# Nanobody variants against Mce2R

The target is the HTH-type transcriptional regulator Mce2R from Micromonosporaceae.

Target sequence: MPWATLPGMAFVPVTRASVSDLVFGQLRDAIVSGTYRTDDTLPGERELATTFQVNRHAVREALRRLQQLGLVRISQGGATRVLNWRVHAGLDLALSLVRSGDVLPVATLVRDMMDMRACIGVDAARLCARRADDAARRRIVRAVEEFADLAPDLTAMGEANIAVWRLILDGCGNTAYLLAFNSLVAGALAVAEVPPQRRATELLDVTGHRRLASAIADGRDVEAAEEARSLLTAALTAPTRKDSRA

Starting nanobody, numbered sequentially along the chain: QVQLQESGGGLVQAGGSLRLSCTTSGRTDNIRLDSWFRQAPGEEREFVGAITRSGSTEYYADSVKGRFTISRDNAKNTFYLQMNSLKTEDTAVYYCAALVYNPDAKPKFKFYWGQGTQVTVSS

Structure prediction before any mutation:
Amino acid sequence: MPWATLPGMAFVPVTRASVSDLVFGQLRDAIVSGTYRTDDTLPGERELATTFQVNRHAVREALRRLQQLGLVRISQGGATRVLNWRVHAGLDLALSLVRSGDVLPVATLVRDMMDMRACIGVDAARLCARRADDAARRRIVRAVEEFADLAPDLTAMGEANIAVWRLILDGCGNTAYLLAFNSLVAGALAVAEVPPQRRATELLDVTGHRRLASAIADGRDVEAAEEARSLLTAALTAPTRKDSRA
Amino acid sequence: QVQLQESGGGLVQAGGSLRLSCTTSGRTDNIRLDSWFRQAPGEEREFVGAITRSGSTEYYADSVKGRFTISRDNAKNTFYLQMNSLKTEDTAVYYCAALVYNPDAKPKFKFYWGQGTQVTVSS
């Protein structure tokens, strides 16, 4: 029970899913792992229903979800062809794999998503310092002080930290950054694959957050980027007990 | 070949609880799902629930959601079905099953089955 012994650590619920999600997950993982290769034709709906012991409606739903992710193409004749996911899939595949995948090391995928979070957040901080109006700047300063007042409650600080970053992303004036950051937070942080202990260095750096807010408030865009980089990469530099890649 | 053996079936009164166990042996390295099915007399076999090898995702039939829970003990190669708030409609032979992946086979995925254990819920 290692997560239960850490102060302020959020509990991670096990994902509960429908029967259609069962078929979807197994086929998604088979495609990503190369069990079904690019241009393979999947078994037909009736055969899949027999194989997975589910009804044909669940199979159809699963196949449509695979197509939505860019993993297959369903022809008008009903044949389902496997696509090269490295060409046709997007970030929502990574989110799906983090939530329920068994084929990639989840820690590696979460680390890659945290790198992307840092990349986006650093530039969002820079743009926010340049673009935010005075009211948005004041909201960010207040939100950082409210966050700081929660120390050392890591659970409460984690929630308030998300609120701080949402204000920065809103003030940065880049809608694509805002939406991407929301997806990364929902995928990486909300599913507790990055427990509060791994973020404790970031969250407890109250002085660093105050420097970030000050840089944004003063329009110091280069400094805002550097302070954001320090904060958002702190969890990535923390020591780990074992190599989680593999 | 993977081999599966259920235990823990029996007679229980409605409203009661029962815990089934399934021990897996043999070639277990390619198991993707640990699963439970059931079959009442004169009915077709129906899905009850499943858990992924990582334990990250649990699947349940609507008829058992909130009452049944699947868990696994990897050290013992055993998985369980905890059945609470049992109803007479839950009376069936319960089968554990493992969904196994074989890249060189057609079909690539196949369930392997235990022999079944009787669960009887009396009113």
């Amino acid at each position: 029970m290692p997560w239960a012994t850490l102060p302020g650590m959020a509990f991670v619920p096990v994902t509960r899913a429908s029967v259609s999600d069962l078929v979807f997950g197994q086929l998604r993982d088979a495609i990503v792992s190369g069990t079904y290769r690019t241009d393979d034709t999947l078994p037909g709906e009736r055969e899949l229903a027999t194989t997975f012991q589910v009804n044909r409606h669940a199979v159809r739903e699963a196949l449509r979800r695979l197509q939505q992710l860019g993993l297959v193409r369903i022809s008008q004749g009903g044949a389902t062809r496997v696509l090269n996911w490295r060409v046709h899939a997007g970030l929502d595949l990574a989110l799906s794999l983090v939530r329920s995948g068994d084929v990639l090391p989840v820690a590696t995928l979460v680390r890659d998503m945290m790198d992307m979070r840092a990349c986006i957040g650093v530039d969002a901080a820079r743009l926010c310092a340049r673009r935010a109006d005075d009211a948005a700047r004041r909201r960010i300063v207040r939100a950082v002080e409210e966050f700081a007042d929660l120390a050392p409650d890591l659970t409460a600080m984690g929630e308030a930290n998300i609120a701080v970053w949402r204000l920065i992303l809103d003030g940065c004036g880049n809608t694509a950054y805002l939406l991407a950051f929301n997806s990364l937070v929902a995928g990486a942080l909300a599913v507790a694959e990055v427990p509060p202990q791994r973020r404790a260095t970031e969250l407890l750096d109250v002085t660093g957050h105050r420097r970030l807010a000050s840089a944004i408030a003063d329009g110091r865009d280069v400094e805002a980027a550097e302070e954001a980089r320090s904060l958002l990469t702190a969890a990535l530099t923390a020591p780990t007990r074992k190599d989680s890649r593999a | 070949q993977v081999q599966l053996q259920e235990s823990g079936g029996g007679l229980v009164q409605a409203g009661g609880s029962l815990r089934l166990s399934c021990t897996t042996s043999g070639r277990t390295d390619n198991i993707r799902l640990d699963s439970w099915f059931r079959q009442a007399p004169g009915e077709e076999r129906e899905f009850v629930g499943a858990i992924t090898r990582s334990g990250s995702t649990e699947y349940y039939a609507d008829s058992v959601k909130g009452r049944f829970t699947i868990s696994r003990d990897n050290a013992k190669n055993t998985f369980y079905l905890q059945m609470n708030s049992l109803k007479t409609e839950d009376t069936a032979v319960y089968y554990c099953a493992a969904l196994v992946y074989n890249p060189d086979a057609k079909p690539k995925f196949k369930f392997y089955w235990g022999q079944g254990t009787q669960v009887t819920v009396s009113s």

All structures and binding changes here are computed predictions, not measurements.

## CDR2 and the target backbone

The first mutant carries S56R in CDR2, where the binder's Ser56 shares a backbone hydrogen bond with target Thr15. The swap is predicted to be helpful. Arg56 keeps that bond and adds hydrogen bonds to the backbone of target Val98, Arg99 and Gly101. Its long reach probably gains more than it loses by lying against the target's similarly charged Arg245. This mutant becomes the reference, the design that subsequent swaps are made on and compared with.

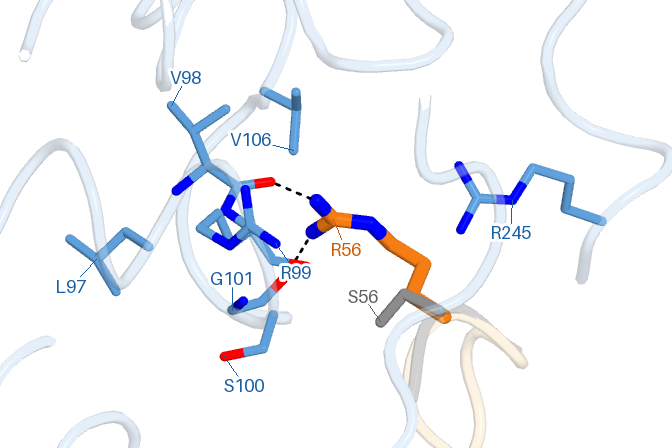
S56R, with the old side chain gray, the new one orange and target residues, including Val98, Arg99, Gly101 and Arg245, blue. These views use one predicted model apiece and draw its polar contacts as dashes; the text follows the consensus of the predictions, so the two can differ.

## Around target Gln26 and Phe52

R32T replaces a CDR1 arginine that only grazes target Gln26. It is predicted to be harmless, with no real gain, and is not kept. Thr32 hydrogen-bonds to Gln26, but binder Leu33 leaves that residue and binder Tyr101 loses its bond to target Thr35, so gains and losses may cancel.

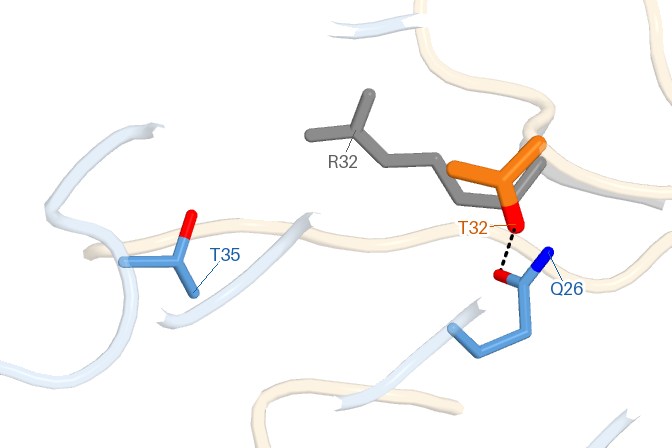
R32T beside target Gln26 and Thr35.

In CDR3, F111L changes a ring resting on target Phe52 and Gln53. The swap is predicted to be tolerated, and the reference stays. Leu111 touches the same residues, suggesting that an aliphatic side chain can cover this patch about as well as an aromatic one.

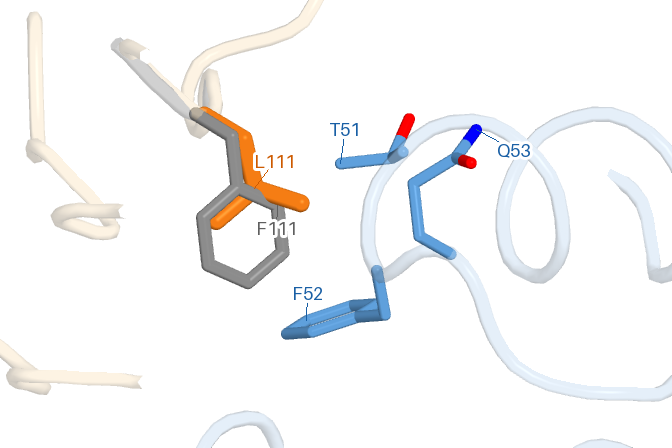
F111L with target Thr51, Phe52 and Gln53.

The next mutant combines L33S, R56L and L99V. Binder Leu33 lies against target Leu22 and Gln26, binder Leu99 against target Gln26 and Phe52, and binder Arg56 bonds to the target backbone. Together the swaps are predicted to be very damaging. The nanobody can no longer be placed reliably. Shrinking both leucines while removing arginine's hydrogen-bond donors is a plausible cause, though the effects cannot be separated.

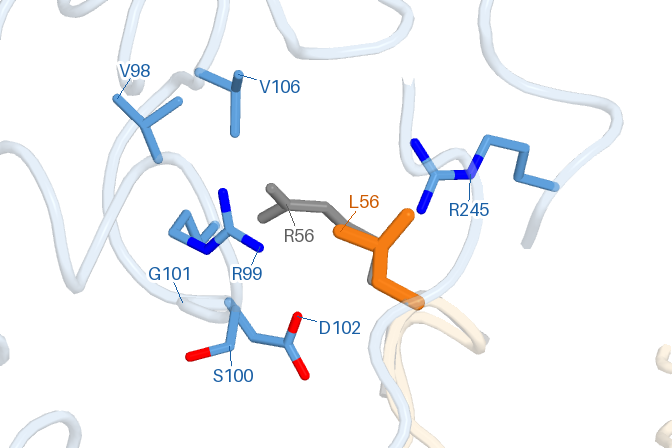
R56L laid onto the reference pose, near target Val98 to Asp102.

T57Y, L99A and F111Y alter a threonine touching target Thr15, the leucine on target Gln26 and Phe52, and the phenylalanine on target Phe52 and Gln53. This set is predicted to be severely harmful, and no trustworthy complex emerges. Binder Leu99 is again shortened, hinting that its bulk matters, but either new tyrosine could also fit poorly.

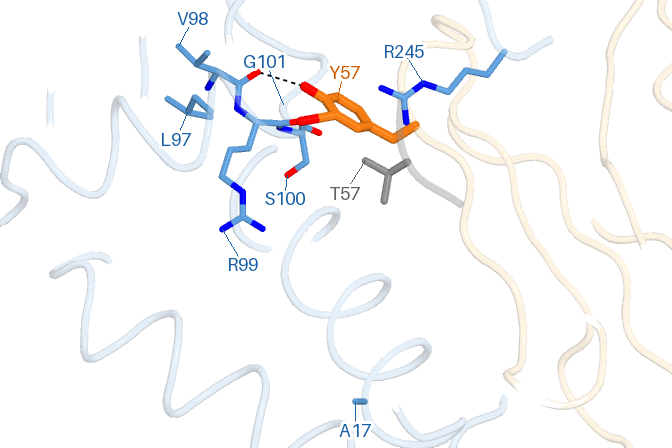
T57Y with target Ala17 and Leu97 to Gly101.

## CDR2 between target Leu22 and Asp102

Y59Q replaces the CDR2 tyrosine that covers target Ala17, Asp21 and Leu22. On its own, it is predicted to be highly damaging. Gln59 touches target Ala17, Ser18, Val19 and Leu22 and bonds to the Ser18 backbone, but misses Asp21. The salt bridge from binder Glu58 to target Arg16 disappears, as does some packing by binder Leu33 and Thr57. A rigid ring may seat this region in a way that a flexible amide cannot.

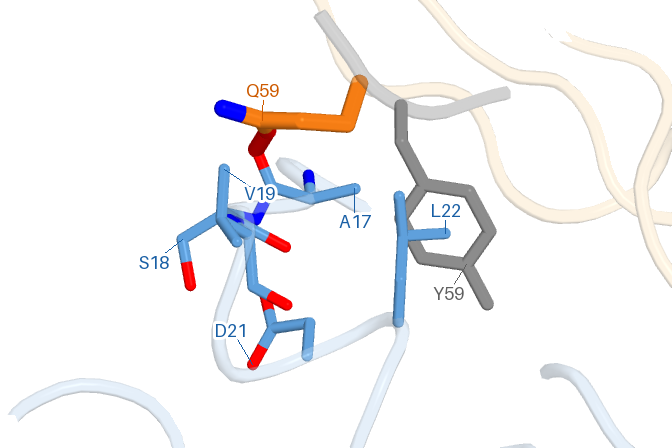
Y59Q among target Ala17, Ser18, Val19, Asp21 and Leu22.

T57S removes a methyl group from the threonine on target Thr15. The effect is predicted to be neutral, and the swap is not retained. Ser57 only brushes target Ser100, while binder Arg56 gains a salt bridge to target Asp102. The threonine's packing seems to contribute little.

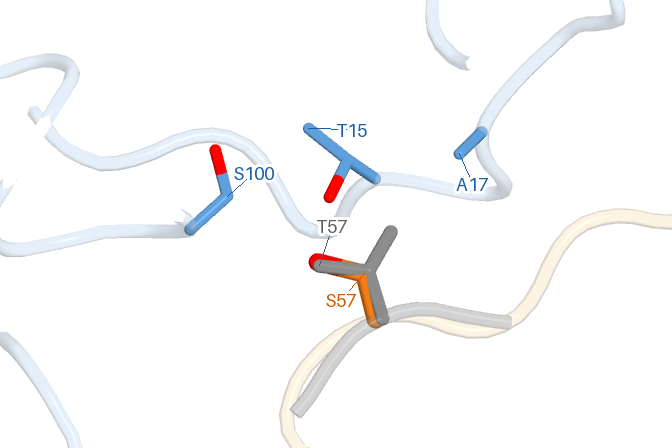
T57S near target Thr15, Ala17 and Ser100.

R53F, S54D and Y59S all fall in CDR2. Arg53 lightly touches target Asp102 and Ala246, Ser54 hydrogen-bonds to Asp102, and Tyr59 covers the patch around target Leu22. The combination is predicted to be very harmful. With no dependable pose, the new contacts are unknown. Losing a positive charge and adding a negative one near Asp102 could cause repulsion, on top of the missing tyrosine ring.

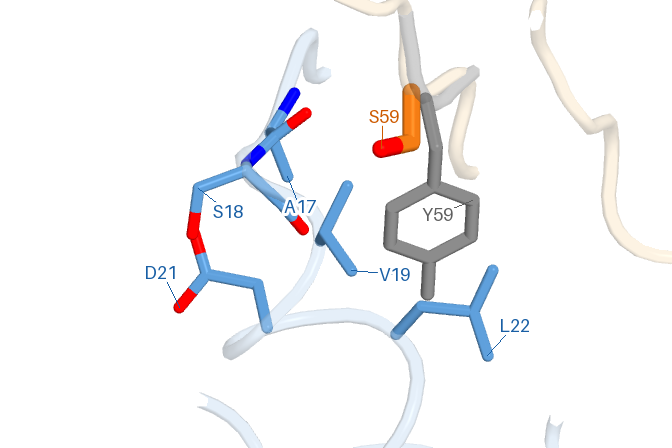
Y59S laid onto the reference pose, with target Ala17, Asp21 and Leu22.

Another mutant joins S54T, Y59H and Y101A. Binder Ser54 bonds to target Asp102, binder Tyr59 sits on target Ala17, Asp21 and Leu22, and Tyr101 in CDR3 both touches and bonds to target Thr35. The trio is predicted to be advantageous and becomes the reference.

Thr54 packs against Asp102 and adds a backbone hydrogen bond to it, and binder Thr52 now bonds there too. His59 keeps a ring on Asp21 and Leu22 and bonds to the backbone of target Ser18, while Ala101 makes no lasting contact. A closer hold on Asp102 may explain the gain, but no swap is isolated.

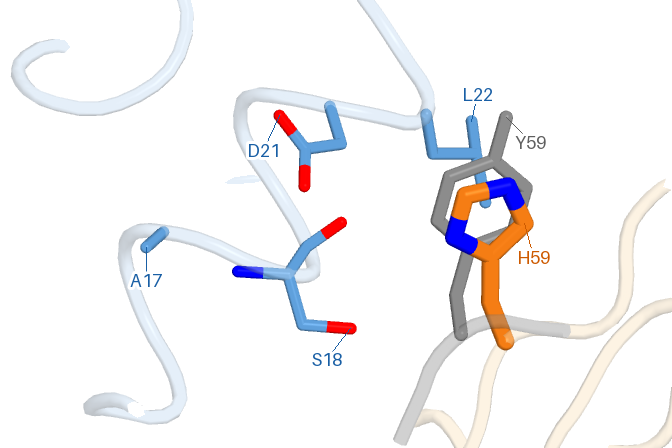
Y59H with target Ala17, Ser18, Asp21 and Leu22.

## Target Thr35, Tyr36 and the Asp102 loop

T52H, K108N and F109T span CDR2 and CDR3. Binder Thr52 bonds to target Asp102, Lys108 lies along target Thr35 and Tyr36, and Phe109 nestles among target Gln26, Ala30, Tyr36 and Phe52. These swaps are predicted to be strongly damaging, leaving the nanobody's position uncertain. Threonine probably cannot fill the space left by the phenyl ring, although the other swaps may contribute.

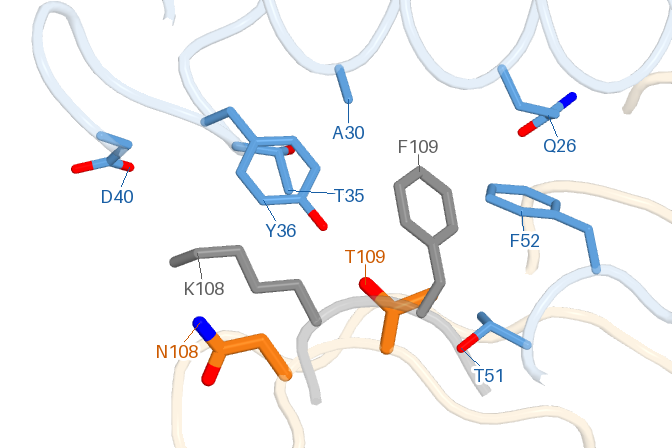
F109T and K108N laid onto the reference pose, near target Ala30, Thr35, Tyr36 and Phe52.

R32K, R56G and P103L come next. Binder Arg32 skims target Gln26, and binder Pro103 rests on target Thr35. In this reference, binder Arg56 bonds to the backbone of target Val98 and Gly101, touches Val106 and forms a salt bridge with Glu193. The set is predicted to be very harmful. Lys32 remains peripheral and Leu103 still meets Thr35, but Gly56 has no stable contact, and binder Thr52 and Thr54 lose bonds to target Asp102. The loss of Arg56 is the likeliest cause.

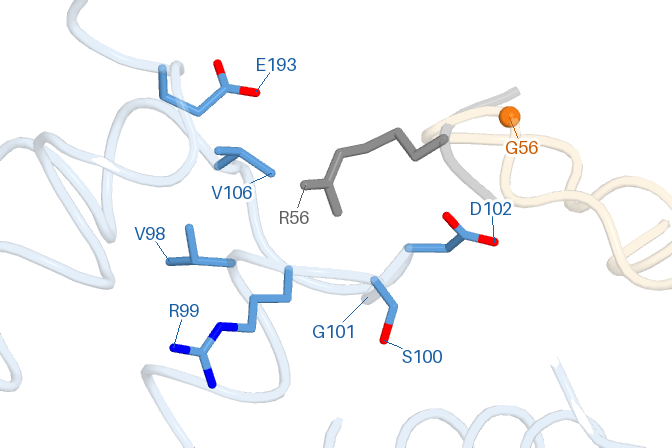
R56G with target Val98, Gly101, Asp102, Val106 and Glu193.

## The target helix around Leu22 and its flanks

L33I, H59D and P103S change the leucine on target Leu22 and Gln26, the histidine on target Asp21 and Leu22, and the proline on target Thr35. The result is predicted to be damaging. Ser103 keeps its contact, but Ile33 reaches only Gln26 and Asp59 only target Ser18, and bonds to target Asp102 are lost again. Reduced cover over Leu22 and a carboxylate near acidic Asp21 may both be costly.

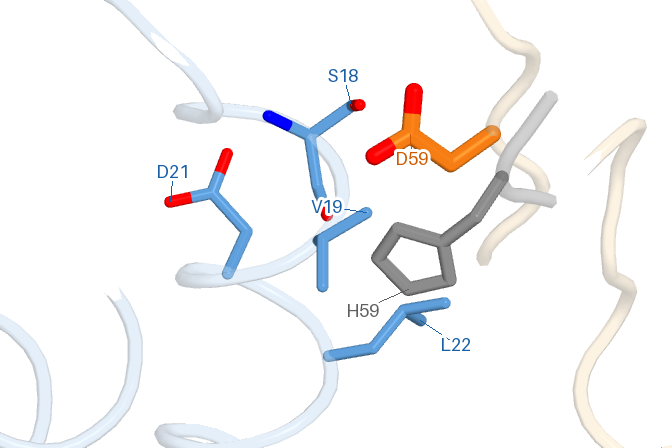
H59D beside target Ser18, Val19, Asp21 and Leu22.

R32T, H59Y and A101L act on the arginine at the edge of target Gln26, the histidine on target Ser18, Asp21 and Leu22, and an alanine with no regular partner. This mutant is predicted to be helpful, and all its swaps pass into the reference.

Thr32 hydrogen-bonds to Gln26, Tyr59 again covers target Ala17, Asp21 and Leu22, and Leu101 settles on target Ala30 and Thr35. Binder Phe109 also reaches target Leu27, though a few contacts elsewhere are lost. Since R32T alone is neutral in an earlier background, the added hydrophobic packing is a reasonable but unproven explanation.

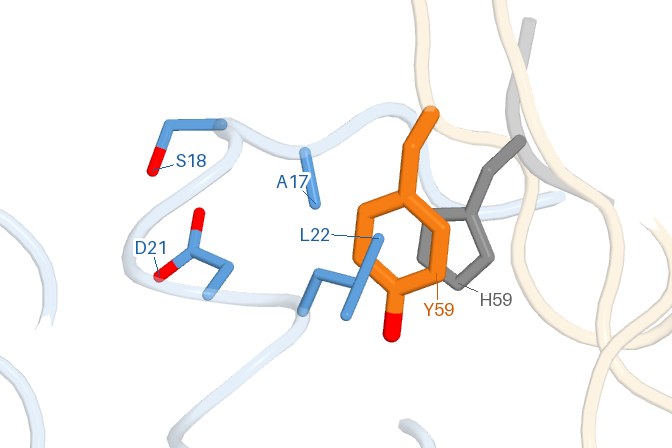
H59Y with target Ala17, Ser18, Asp21 and Leu22.

With T52R, Y59Q and K108T, the affected contacts are a hydrogen bond to target Asp102, the ring's patch around target Leu22, and packing on target Tyr36. The swaps are predicted to be harmful. Arg52 forms a salt bridge with target Asp29 but approaches the target's positive Arg28. Gln59 retains only Leu22, and Thr108 scarcely reaches Tyr36. Given the effect of Y59Q alone, the missing ring probably contributes.

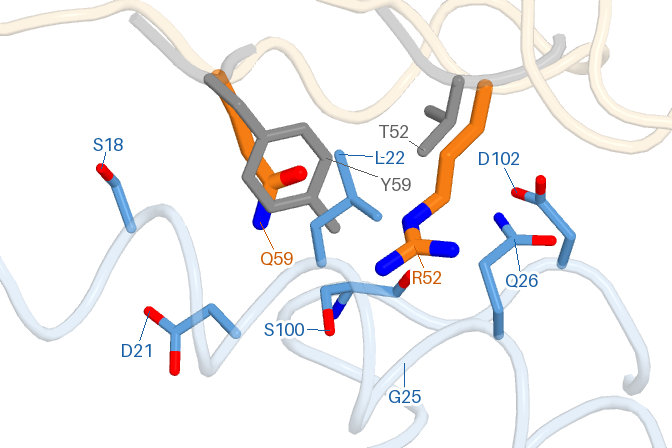
T52R and Y59Q near target Asp21, Leu22, Gly25 and Asp102.

Y59T, L101N and F111W replace that same tyrosine, the leucine on target Ala30 and Thr35, and the phenylalanine on target Phe52 and Gln53. The combination is predicted to be damaging, so the reference stands. Each new residue makes a hydrogen bond: Thr59 to the backbone of target Ala17, Asn101 to Thr35, and Trp111 to the backbone of target Thr51. These apparently fail to repay the packing lost at target Asp21, Leu27, Ala30 and Phe52.

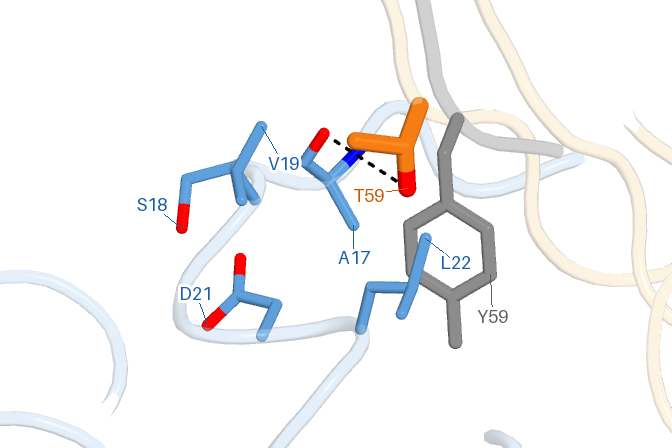
Y59T among target Ala17, Ser18, Val19, Asp21 and Leu22.

## The whole interface

The best design carries R32T, S54T, S56R and Y101L relative to the start. Together they are predicted to be strongly advantageous, and the interface is modelled with confidence.

Best sequence: QVQLQESGGGLVQAGGSLRLSCTTSGRTDNITLDSWFRQAPGEEREFVGAITRTGRTEYYADSVKGRFTISRDNAKNTFYLQMNSLKTEDTAVYYCAALVLNPDAKPKFKFYWGQGTQVTVSS

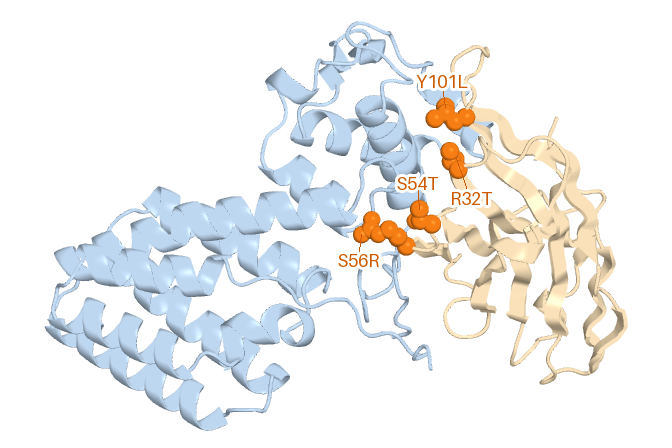
The final complex, with the target pale blue, the binder pale orange and side chains that differ from the start as orange spheres.

In CDR2, the predictions favor arginine at binder position 56, reaching the target backbone from Leu97 to Gly101. S56R is the only swap predicted to help on its own. They also favor a ring at 59, tyrosine or possibly histidine, over target Asp21 and Leu22, and small hydroxyl side chains at 52 and 54 facing target Asp102. Binder Glu58, never varied, pairs with the target backbone and with target Arg16.

In CDR3, the favored design lays hydrophobic Leu99, Leu101 and Phe109 over the target surface formed by Gln26, Ala30, Tyr36 and Phe52, though the support comes from combined swaps. Binder positions 32, 57 and 111 each tolerate the single swap tried.

The predictions argue against losing the ring at 59, even in exchange for a hydrogen bond. Less directly, they disfavor removing the binder's Arg56, shrinking its Leu99 or Phe109, and placing acidic side chains near target Asp21 or Asp102.